Interviewer: The target is a DUF6973 domain-containing protein from Bacteroidota: MNQSVEKSVLWAKKITDLHEQLAPNSCLEMQMDLHNNKIGRVIFVEHKLYQENQEIIISVLKEKIKTAGLISKPSEIENFNNEFVYLEEL

The starting binder is a nanobody: EVQLVESGGGVVQPGGSLRLSCAASGFSISGFELYWYRQAAGIERELIARITIDGSANYVDSVKGRFTISRDNSENTMYLQMNSLRAEDTGLYYCAAAEPREFTLRVKVYWGQGTLVTVSS

Folding the sequences together gives this model.
């Protein structure tokens, strides 16, 4: 259990960080992606999602997305320390 | 046609109060997070307040305790109560509505045209 949790968290972090490095975005998009990946990792551990099936994991994420905040510049991320953030469509 | 229309701006003395309204048409605000921004001359537009779908509010430090954001889904309108106004609160105030979407990081945002608030003696 503990070793499996540690490996799952480390793997999710590595995949998430690599994706962002390999698919460079604007500065704002990069900072949003790094922030949301951090928030996702925190939620995964805090809600013990490593014990849950996919349906429950998706349900928790859907609830957390409801409080996500809109940002238009990097300095606004600090207003959403415990929440996902999103950007306006192009 | 989707619109957000701000109203309630005007000229007020320091220490005064104003209540801004943001009326939506062409969509229901009940599914949207709502925002107030302001833009002073020569400065980038800045976020000042956000209210979630369930009514939870966040404020930037410069307006905490003086401004109150609220929503009335039955009137399809959002409000900003501004108390203890200061000269630095002068600017064009915009409302925006953002629809959160599952597993996407880009959302549709509707913007208002802005209403002018001038705080001067």
């Amino acid at each position: 259990m503990n070793q499996s949790v540690e490996k799952s968290v480390l793997w999710a972090k590595k995949i998430t960080d690599l994706h962002e490095q390999l698919a460079p975005n604007s500065c704002l998009e990069m900072q949003m992606d790094l922030h949301n990946n951090k928030i996702g990792r925190v939620i995964f551990v805090e809600h013990k999602l490593y014990q849950e099936n996919q349906e429950i994991i998706i349900s928790v994420l859907k609830e957390k997305i409801k409080t996500a905040g809109l940002i238009s510049k990097p300095s606004e991320i600090e207003n959403f320390n415990n929440e996902f953030v999103y950007l306006e469509e192009l | 046609e989707v619109q957000l229309v701000e109203s309630g701006g005007g000229v007020v003395q320091p220490g005064g109060s104003l209540r801004l309204s943001c009326a939506a048409s062409g969509f229901s605000i009940s599914g949207f997070e709502l925002y107030w921004y302001r833009q002073a001359a020569g400065i980038e537009r800045e976020l000042i307040a956000r209210i979630t779908i369930d009514g939870s509010a966040n404020y930037v430090d410069s307006v905490k305790g003086r401004f109150t954001i609220s929503r009335d889904n039955s009137e399809n309108t959002m409000y900003l109560q501004m108390n203890s106004l200061r000269a630095e609160d002068t600017g064009l105030y915009y409302c925006a509505a953002a629809e959160p979407r599952e597993f996407t990081l880009r959302v549709k945002v509707y913007w208002g045209q802005g209403t002018l608030v001038t705080v001067s003696s």

Where do they meet?

Designer: The binder's CDR3 lies against target helix residues L61, K62 and I65 and pairs its backbone with the target loop running from Y86 to L90. CDR1, CDR2 and the framework reach target residues including L70, K73 and F80. Numbering is sequential along each chain, not by an antibody scheme. Every structure and every shift in binding here is computed rather than measured.

Interviewer: The first mutant is A98->T/P100->L, in CDR3, where both original residues rest on target Y86. Could it boost binding?

Designer: No, predicted binding stays about level, so the starting design remains the parent, the one we build on. T98 touches target L70 and Y86 and hydrogen-bonds to the latter, as binder Y35 now does. L100 lies against target K66. These new contacts bring no evident net benefit.

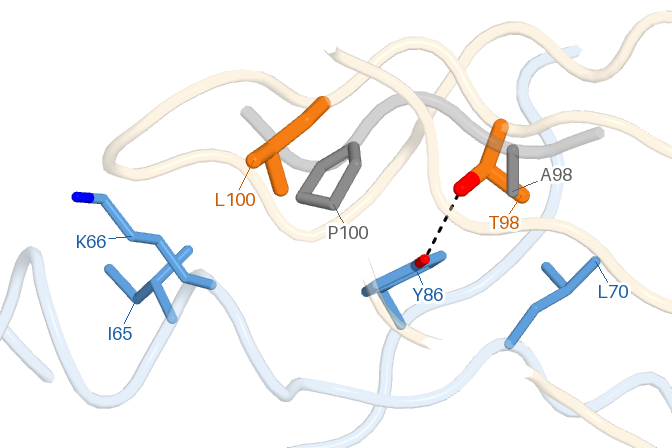
A98->T/P100->L beside target L70, K66 and Y86, with old side chains gray, new ones orange and target residues blue. These views use one predicted model apiece and draw its polar contacts as dashes; the discussion ignores those that don't recur across predictions.

Interviewer: E99->R/P100->L pairs the same proline replacement with a change at binder E99, which has no lasting target contact. Would you expect it to destabilise the complex?

Designer: No, the complex is predicted to be stabilised, and this becomes the parent. L100 now sits against target I65 and Y86, R99 only grazes Y86, and binder Y35 gains a hydrogen bond to that tyrosine. Leucine may cover this hydrophobic patch better, and losing a negative charge may suit a glutamate-rich site, but neither change is isolated.

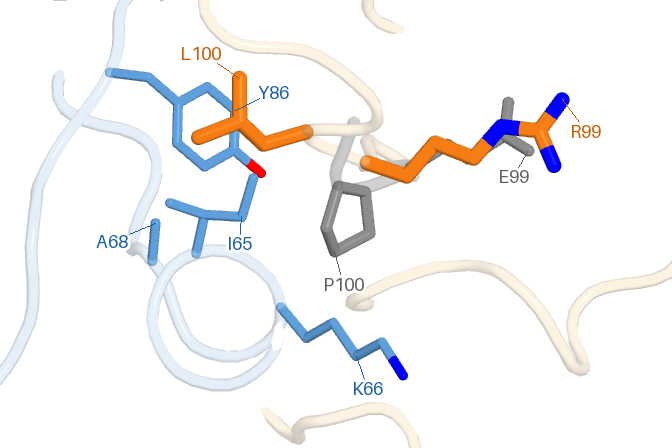
E99->R/P100->L with target I65, K66, A68 and Y86.

Interviewer: In this parent, CDR3 residue L105 bonds backbone to backbone with target L87. After L105->T, does binding go down?

Designer: No, it is predicted to go up, and T105 is carried forward. Threonine keeps the backbone bond and nestles against target M32, while binder F103 now reaches target I58. The smaller, beta-branched residue may suit an extended backbone and help the loop settle.

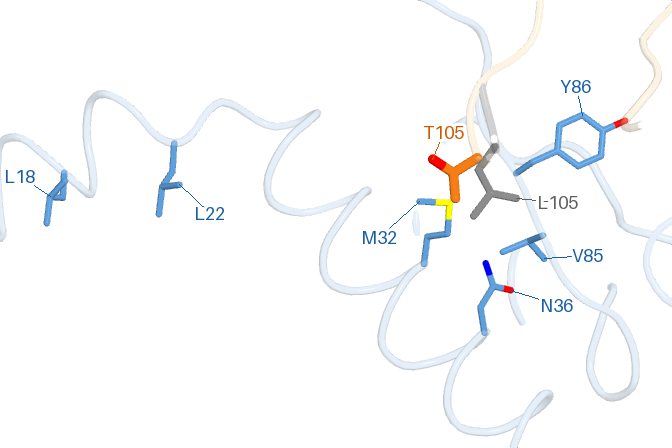
L105->T among target L22, M32, N36 and Y86.

Interviewer: Binder A98 still rests on target Y86. Is A98->T alone likely to make the binder stickier?

Designer: No, it comes out less sticky in the predictions, so alanine stays. Threonine adds contact with target L70, but binder L100 loses target I65. Extra bulk here may displace the neighbouring part of CDR3.

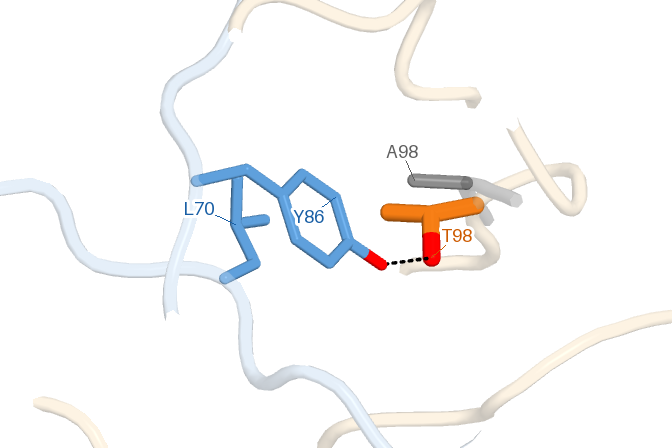
A98->T beside target L70 and Y86.

Interviewer: R106, in CDR3, forms a salt bridge with target E29, hydrogen-bonds to the backbone of E88 and lies along L87 through L90. Could R106->T strengthen binding?

Designer: No, it is expected to reduce binding, and arginine is kept. Threonine touches only target L87 and E89, without the salt bridge or hydrogen bond. Binder L100 also leaves target I65, and binder K108 leaves target E89. Arginine's reach and charge probably both matter.

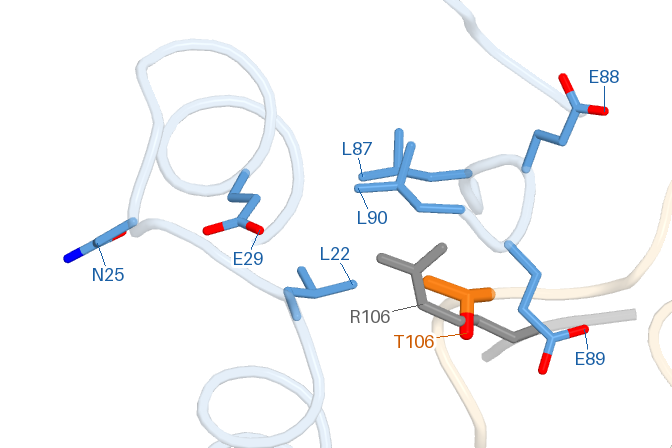
R106->T with target E29 and L87 through L90.

Interviewer: F103, also in CDR3, leans on I58, L61, K62 and I65 of the target helix. Would F103->L make the complex less stable?

Designer: No, computed stability is about the same, and the parent stands. Leucine gives up I58 but keeps the rest, which suggests this patch does not need an aromatic ring.

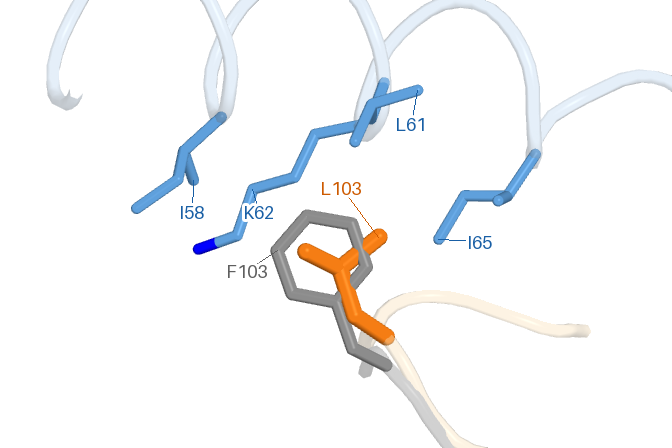
F103->L against target I58, L61, K62 and I65.

Interviewer: Binder A98 and V107 both touch target Y86, and the V107 backbone pairs with target L87 and E89. Does binding fall with A98->T/V107->A?

Designer: No, it is predicted to hold roughly level, so neither change is adopted here. A107 keeps valine's contacts, T98 adds target L70, and binder E33 settles against Y86. Elsewhere, the binder loses its Y35 bond to target Y86, its R50 salt bridge to E83 and its K108 contact with E89. Since A98->T alone is unfavorable, the smaller residue at 107 seems to compensate, perhaps by making room around Y86.

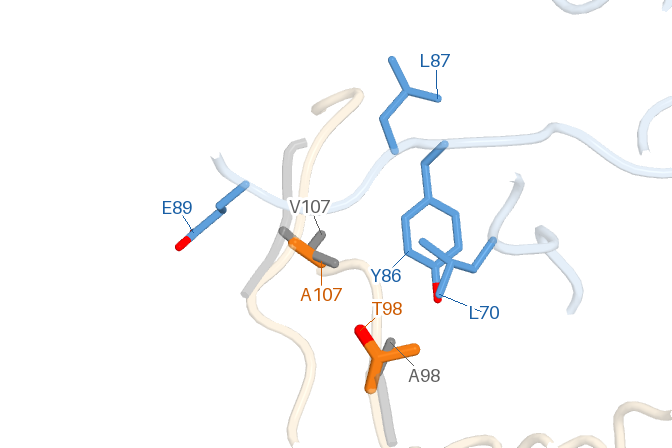
A98->T/V107->A with target L70, Y86, L87 and E89.

Interviewer: Consider E33->Q/S56->T/F103->L/V107->A. In CDR1, E33 only skims target K66 through G69 and Y86, while S56 in CDR2 has no regular partner. F103 lies on the target helix and V107 on the target loop. Is this mutant likely to be stickier?

Designer: Yes, it is modelled as stickier and becomes the parent. Q33 hydrogen-bonds to the backbone of target K66 and A68, L103 and A107 preserve their predecessors' contacts, and T56 stays free. Binder E102 gains a salt bridge to target K62, though some contacts go, including the bond from binder Y35 to target Y86. Glutamine can donate hydrogen bonds to backbone carbonyls, as charged glutamate cannot. That is a plausible reason, but the gain belongs to the whole set.

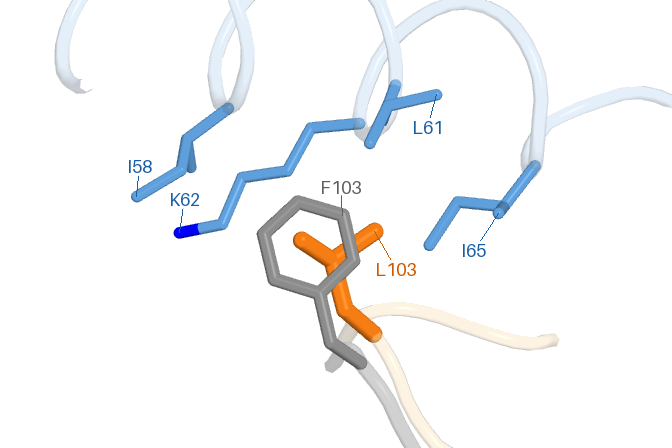
The F103->L change of this mutant, with target I58, L61, K62 and I65.

Interviewer: Binder L100 covers target I65 and Y86, and T105 meets target M32 and L87. Could L100->V/T105->L improve binding?

Designer: No, predicted binding drops sharply, and the parent is kept. V100 retains the same partners, while L105 keeps the backbone bond but trades M32 for Y86. Binder L103 loses target I58 and L61, and R106 loses L90, despite a new salt bridge from binder R101 to target E89. This fits the earlier preference for threonine at 105, though valine may contribute too.

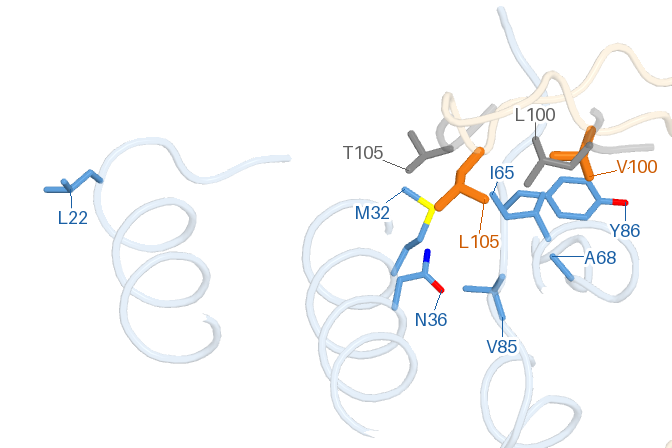
L100->V/T105->L with target M32, I65 and Y86.

Interviewer: Y35, in CDR1, lies against target L70 and hydrogen-bonds to its backbone. Would you expect Y35->M/L100->I, which also replaces the leucine on target I65 and Y86, to destabilise the complex?

Designer: Yes, the modelled complex is much less stable, so both are dropped. I100 keeps leucine's partners, but M35 hardly reaches L70 and loses the bond. In the framework, R45 loses its backbone bond to target K73, and L47 leaves target E76 and F80. The tyrosine may brace that side of the interface, although isoleucine's share is unknown.

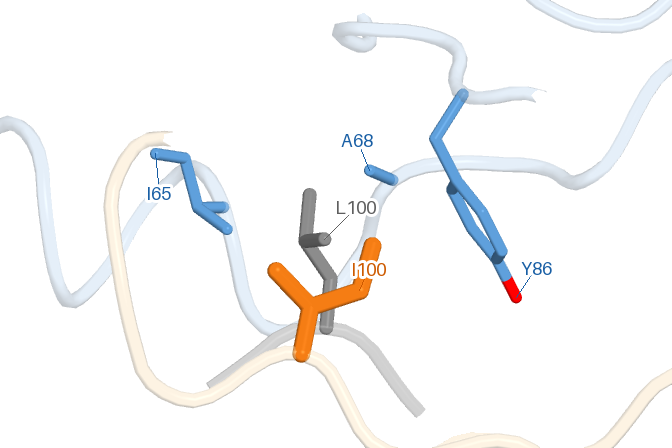
L100->I beside target I65, A68 and Y86.

Interviewer: Binder Q33 bonds to the target backbone, R99 grazes Y86, L100 covers I65 and Y86, and L103 sits on the helix. After Q33->E/R99->Y/L100->R/L103->F, does binding go down?

Designer: Yes, it is predicted to go down, leaving the parent in place. E33 touches and bonds to target Y86 instead, Y99 finds no stable partner, and F103 misses target I58. R100 lies on Y86 and bonds to the I65 backbone. Other losses include the salt bridge between binder R50 and target E83. Placing a charge on a hydrophobic patch may be costly, but the changes cannot be separated.

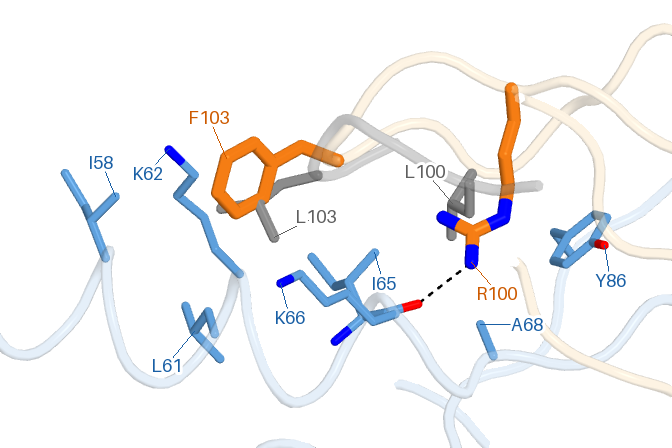
L100->R and L103->F with target I58, L61, K62, I65 and Y86.

Interviewer: Take just L100->R/L103->F, replacing the leucines that meet target Y86 and the helix. Is that likely to be stickier?

Designer: No, it is computed to be far less sticky, and both leucines stay. R100 touches target A68 and Y86 but not I65, F103 loses target L61, and binder W111 no longer rests against target E88. Because the swap at 103 is neutral in an earlier parent, arginine is the likelier cause. The contacts do not explain why the previous mutant suffers less.

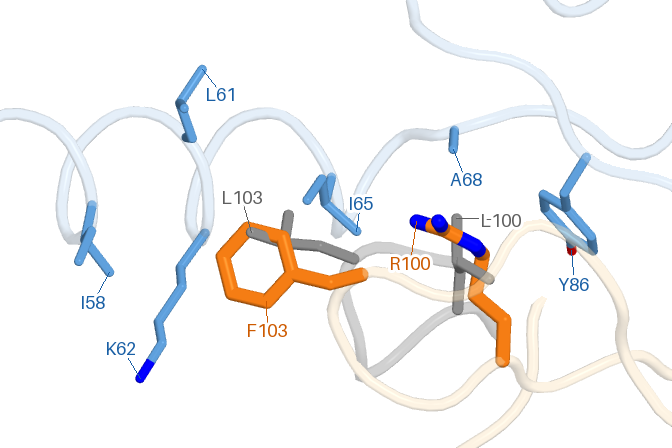
L100->R/L103->F with target L61, I65, A68 and Y86.

Interviewer: Y59 in CDR2 just brushes target N79, as R101 in CDR3 does target I65. Could Y59->V/R101->N boost binding?

Designer: No, binding is expected to stay about level, and the parent is unchanged. V59 has no persistent contact, and N101 still only brushes I65. Both positions appear peripheral.

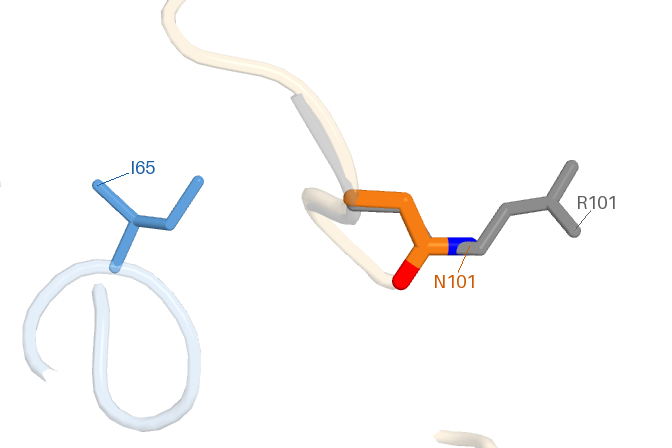
R101->N near target I65.

Interviewer: Binder Y35 holds target L70, E102 forms a salt bridge with K62, and R99 and K108 lightly touch Y86 and E89, respectively. Would Y35->I/R99->L/E102->W/K108->R destabilise the complex?

Designer: Yes, predicted stability falls greatly, so none is kept. W102 spreads over target I58, L61, K62 and I65, R108 forms a salt bridge with E89, and L99 has no steady partner. However, the K62 salt bridge goes, binder L103 loses I58, and I35 touches L70 without bonding to it. Binder L47 again leaves target E76 and F80, which supports a bracing role for Y35 without proving it.

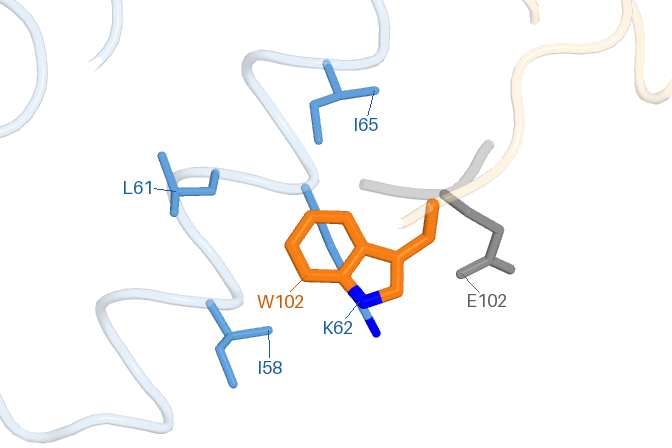
E102->W against target I58, L61, K62 and I65.

Interviewer: In CDR2, D54 has no consistent contact and N58 skims target N79. Does binding decline with D54->E/N58->S/R99->Y/L100->R, which also replaces the arginine near target Y86 and the leucine on I65 and Y86?

Designer: Yes, computed binding declines, and the parent holds. E54 approaches the like-charged target E63, while S58 and Y99 have no firm contacts. R100 lies on Y86 and bonds to the I65 backbone, but binder L103 loses target I58 and L61, and R50 loses F80. Arginine at 100 is again a suspect, and charge repulsion may add to the cost.

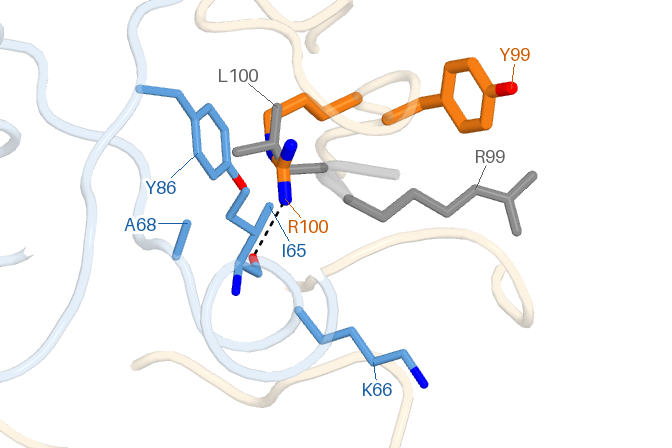
R99->Y and L100->R with target I65, K66, A68 and Y86.

Interviewer: Is D54->E/N58->S by itself, at those positions with little or no target contact, likely to make the binder stickier?

Designer: No, predicted binding is essentially unchanged, so the parent stays. Neither new residue engages the target, though binder Q33 loses its bond to target K66 and L103 loses I58. This points to R99->Y/L100->R as the source of the previous decline.

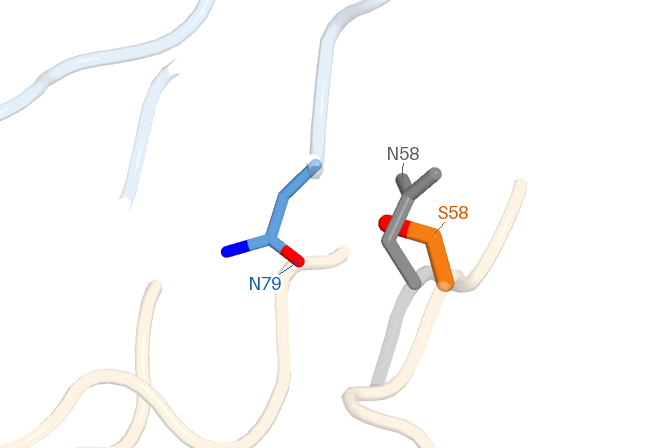
N58->S near target N79.

Interviewer: Which design comes out best overall?

Designer: The one carrying E33->Q/S56->T/E99->R/P100->L/F103->L/L105->T/V107->A. It is predicted to bind far better than the start, and its interface is modelled with confidence.

Its sequence is: EVQLVESGGGVVQPGGSLRLSCAASGFSISGFQLYWYRQAAGIERELIARITIDGTANYVDSVKGRFTISRDNSENTMYLQMNSLRAEDTGLYYCAAARLRELTTRAKVYWGQGTLVTVSS

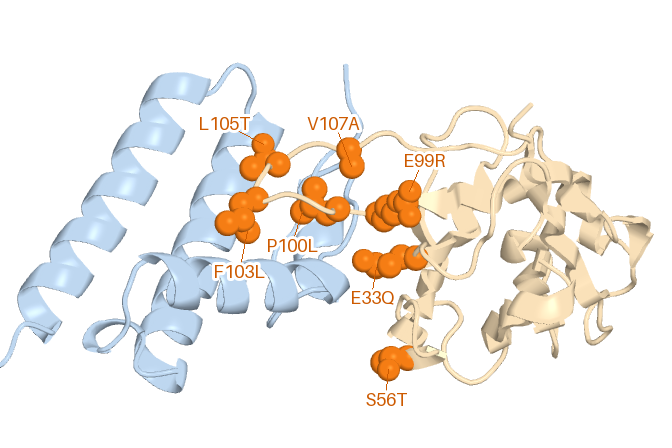
The whole final complex, with the target pale blue, the binder pale orange and side chains that differ from the start as orange spheres.

Interviewer: What does this target want from a binder?

Designer: The predictions favor a CDR3 whose backbone pairs with target L87 and E89, with a compact threonine at 105 against M32, a long, positive arginine at 106 reaching E29, and a small residue at 107. They favor alanine at 98 and leucine at 100 around target Y86, and a hydrophobic residue at 103, leucine or phenylalanine, on the helix beside the salt bridge from binder E102 to target K62.

Outside CDR3, the favored design bonds to the target backbone between K66 and L70 through Q33, Y35 and R50, while framework residues E44, R45, L47 and W111 hold target K73, E76, F80 and E88. Binder positions 54, 58, 59 and 101 tolerate the changes tried.

The predictions argue against shortening R106 or enlarging A98 on its own. Replacing Y35, or putting arginine or a beta-branched residue at 100, also looks unfavorable, although that evidence comes only from combined changes. Avoid adding a local contact at the cost of unseating the neighbouring loop or framework.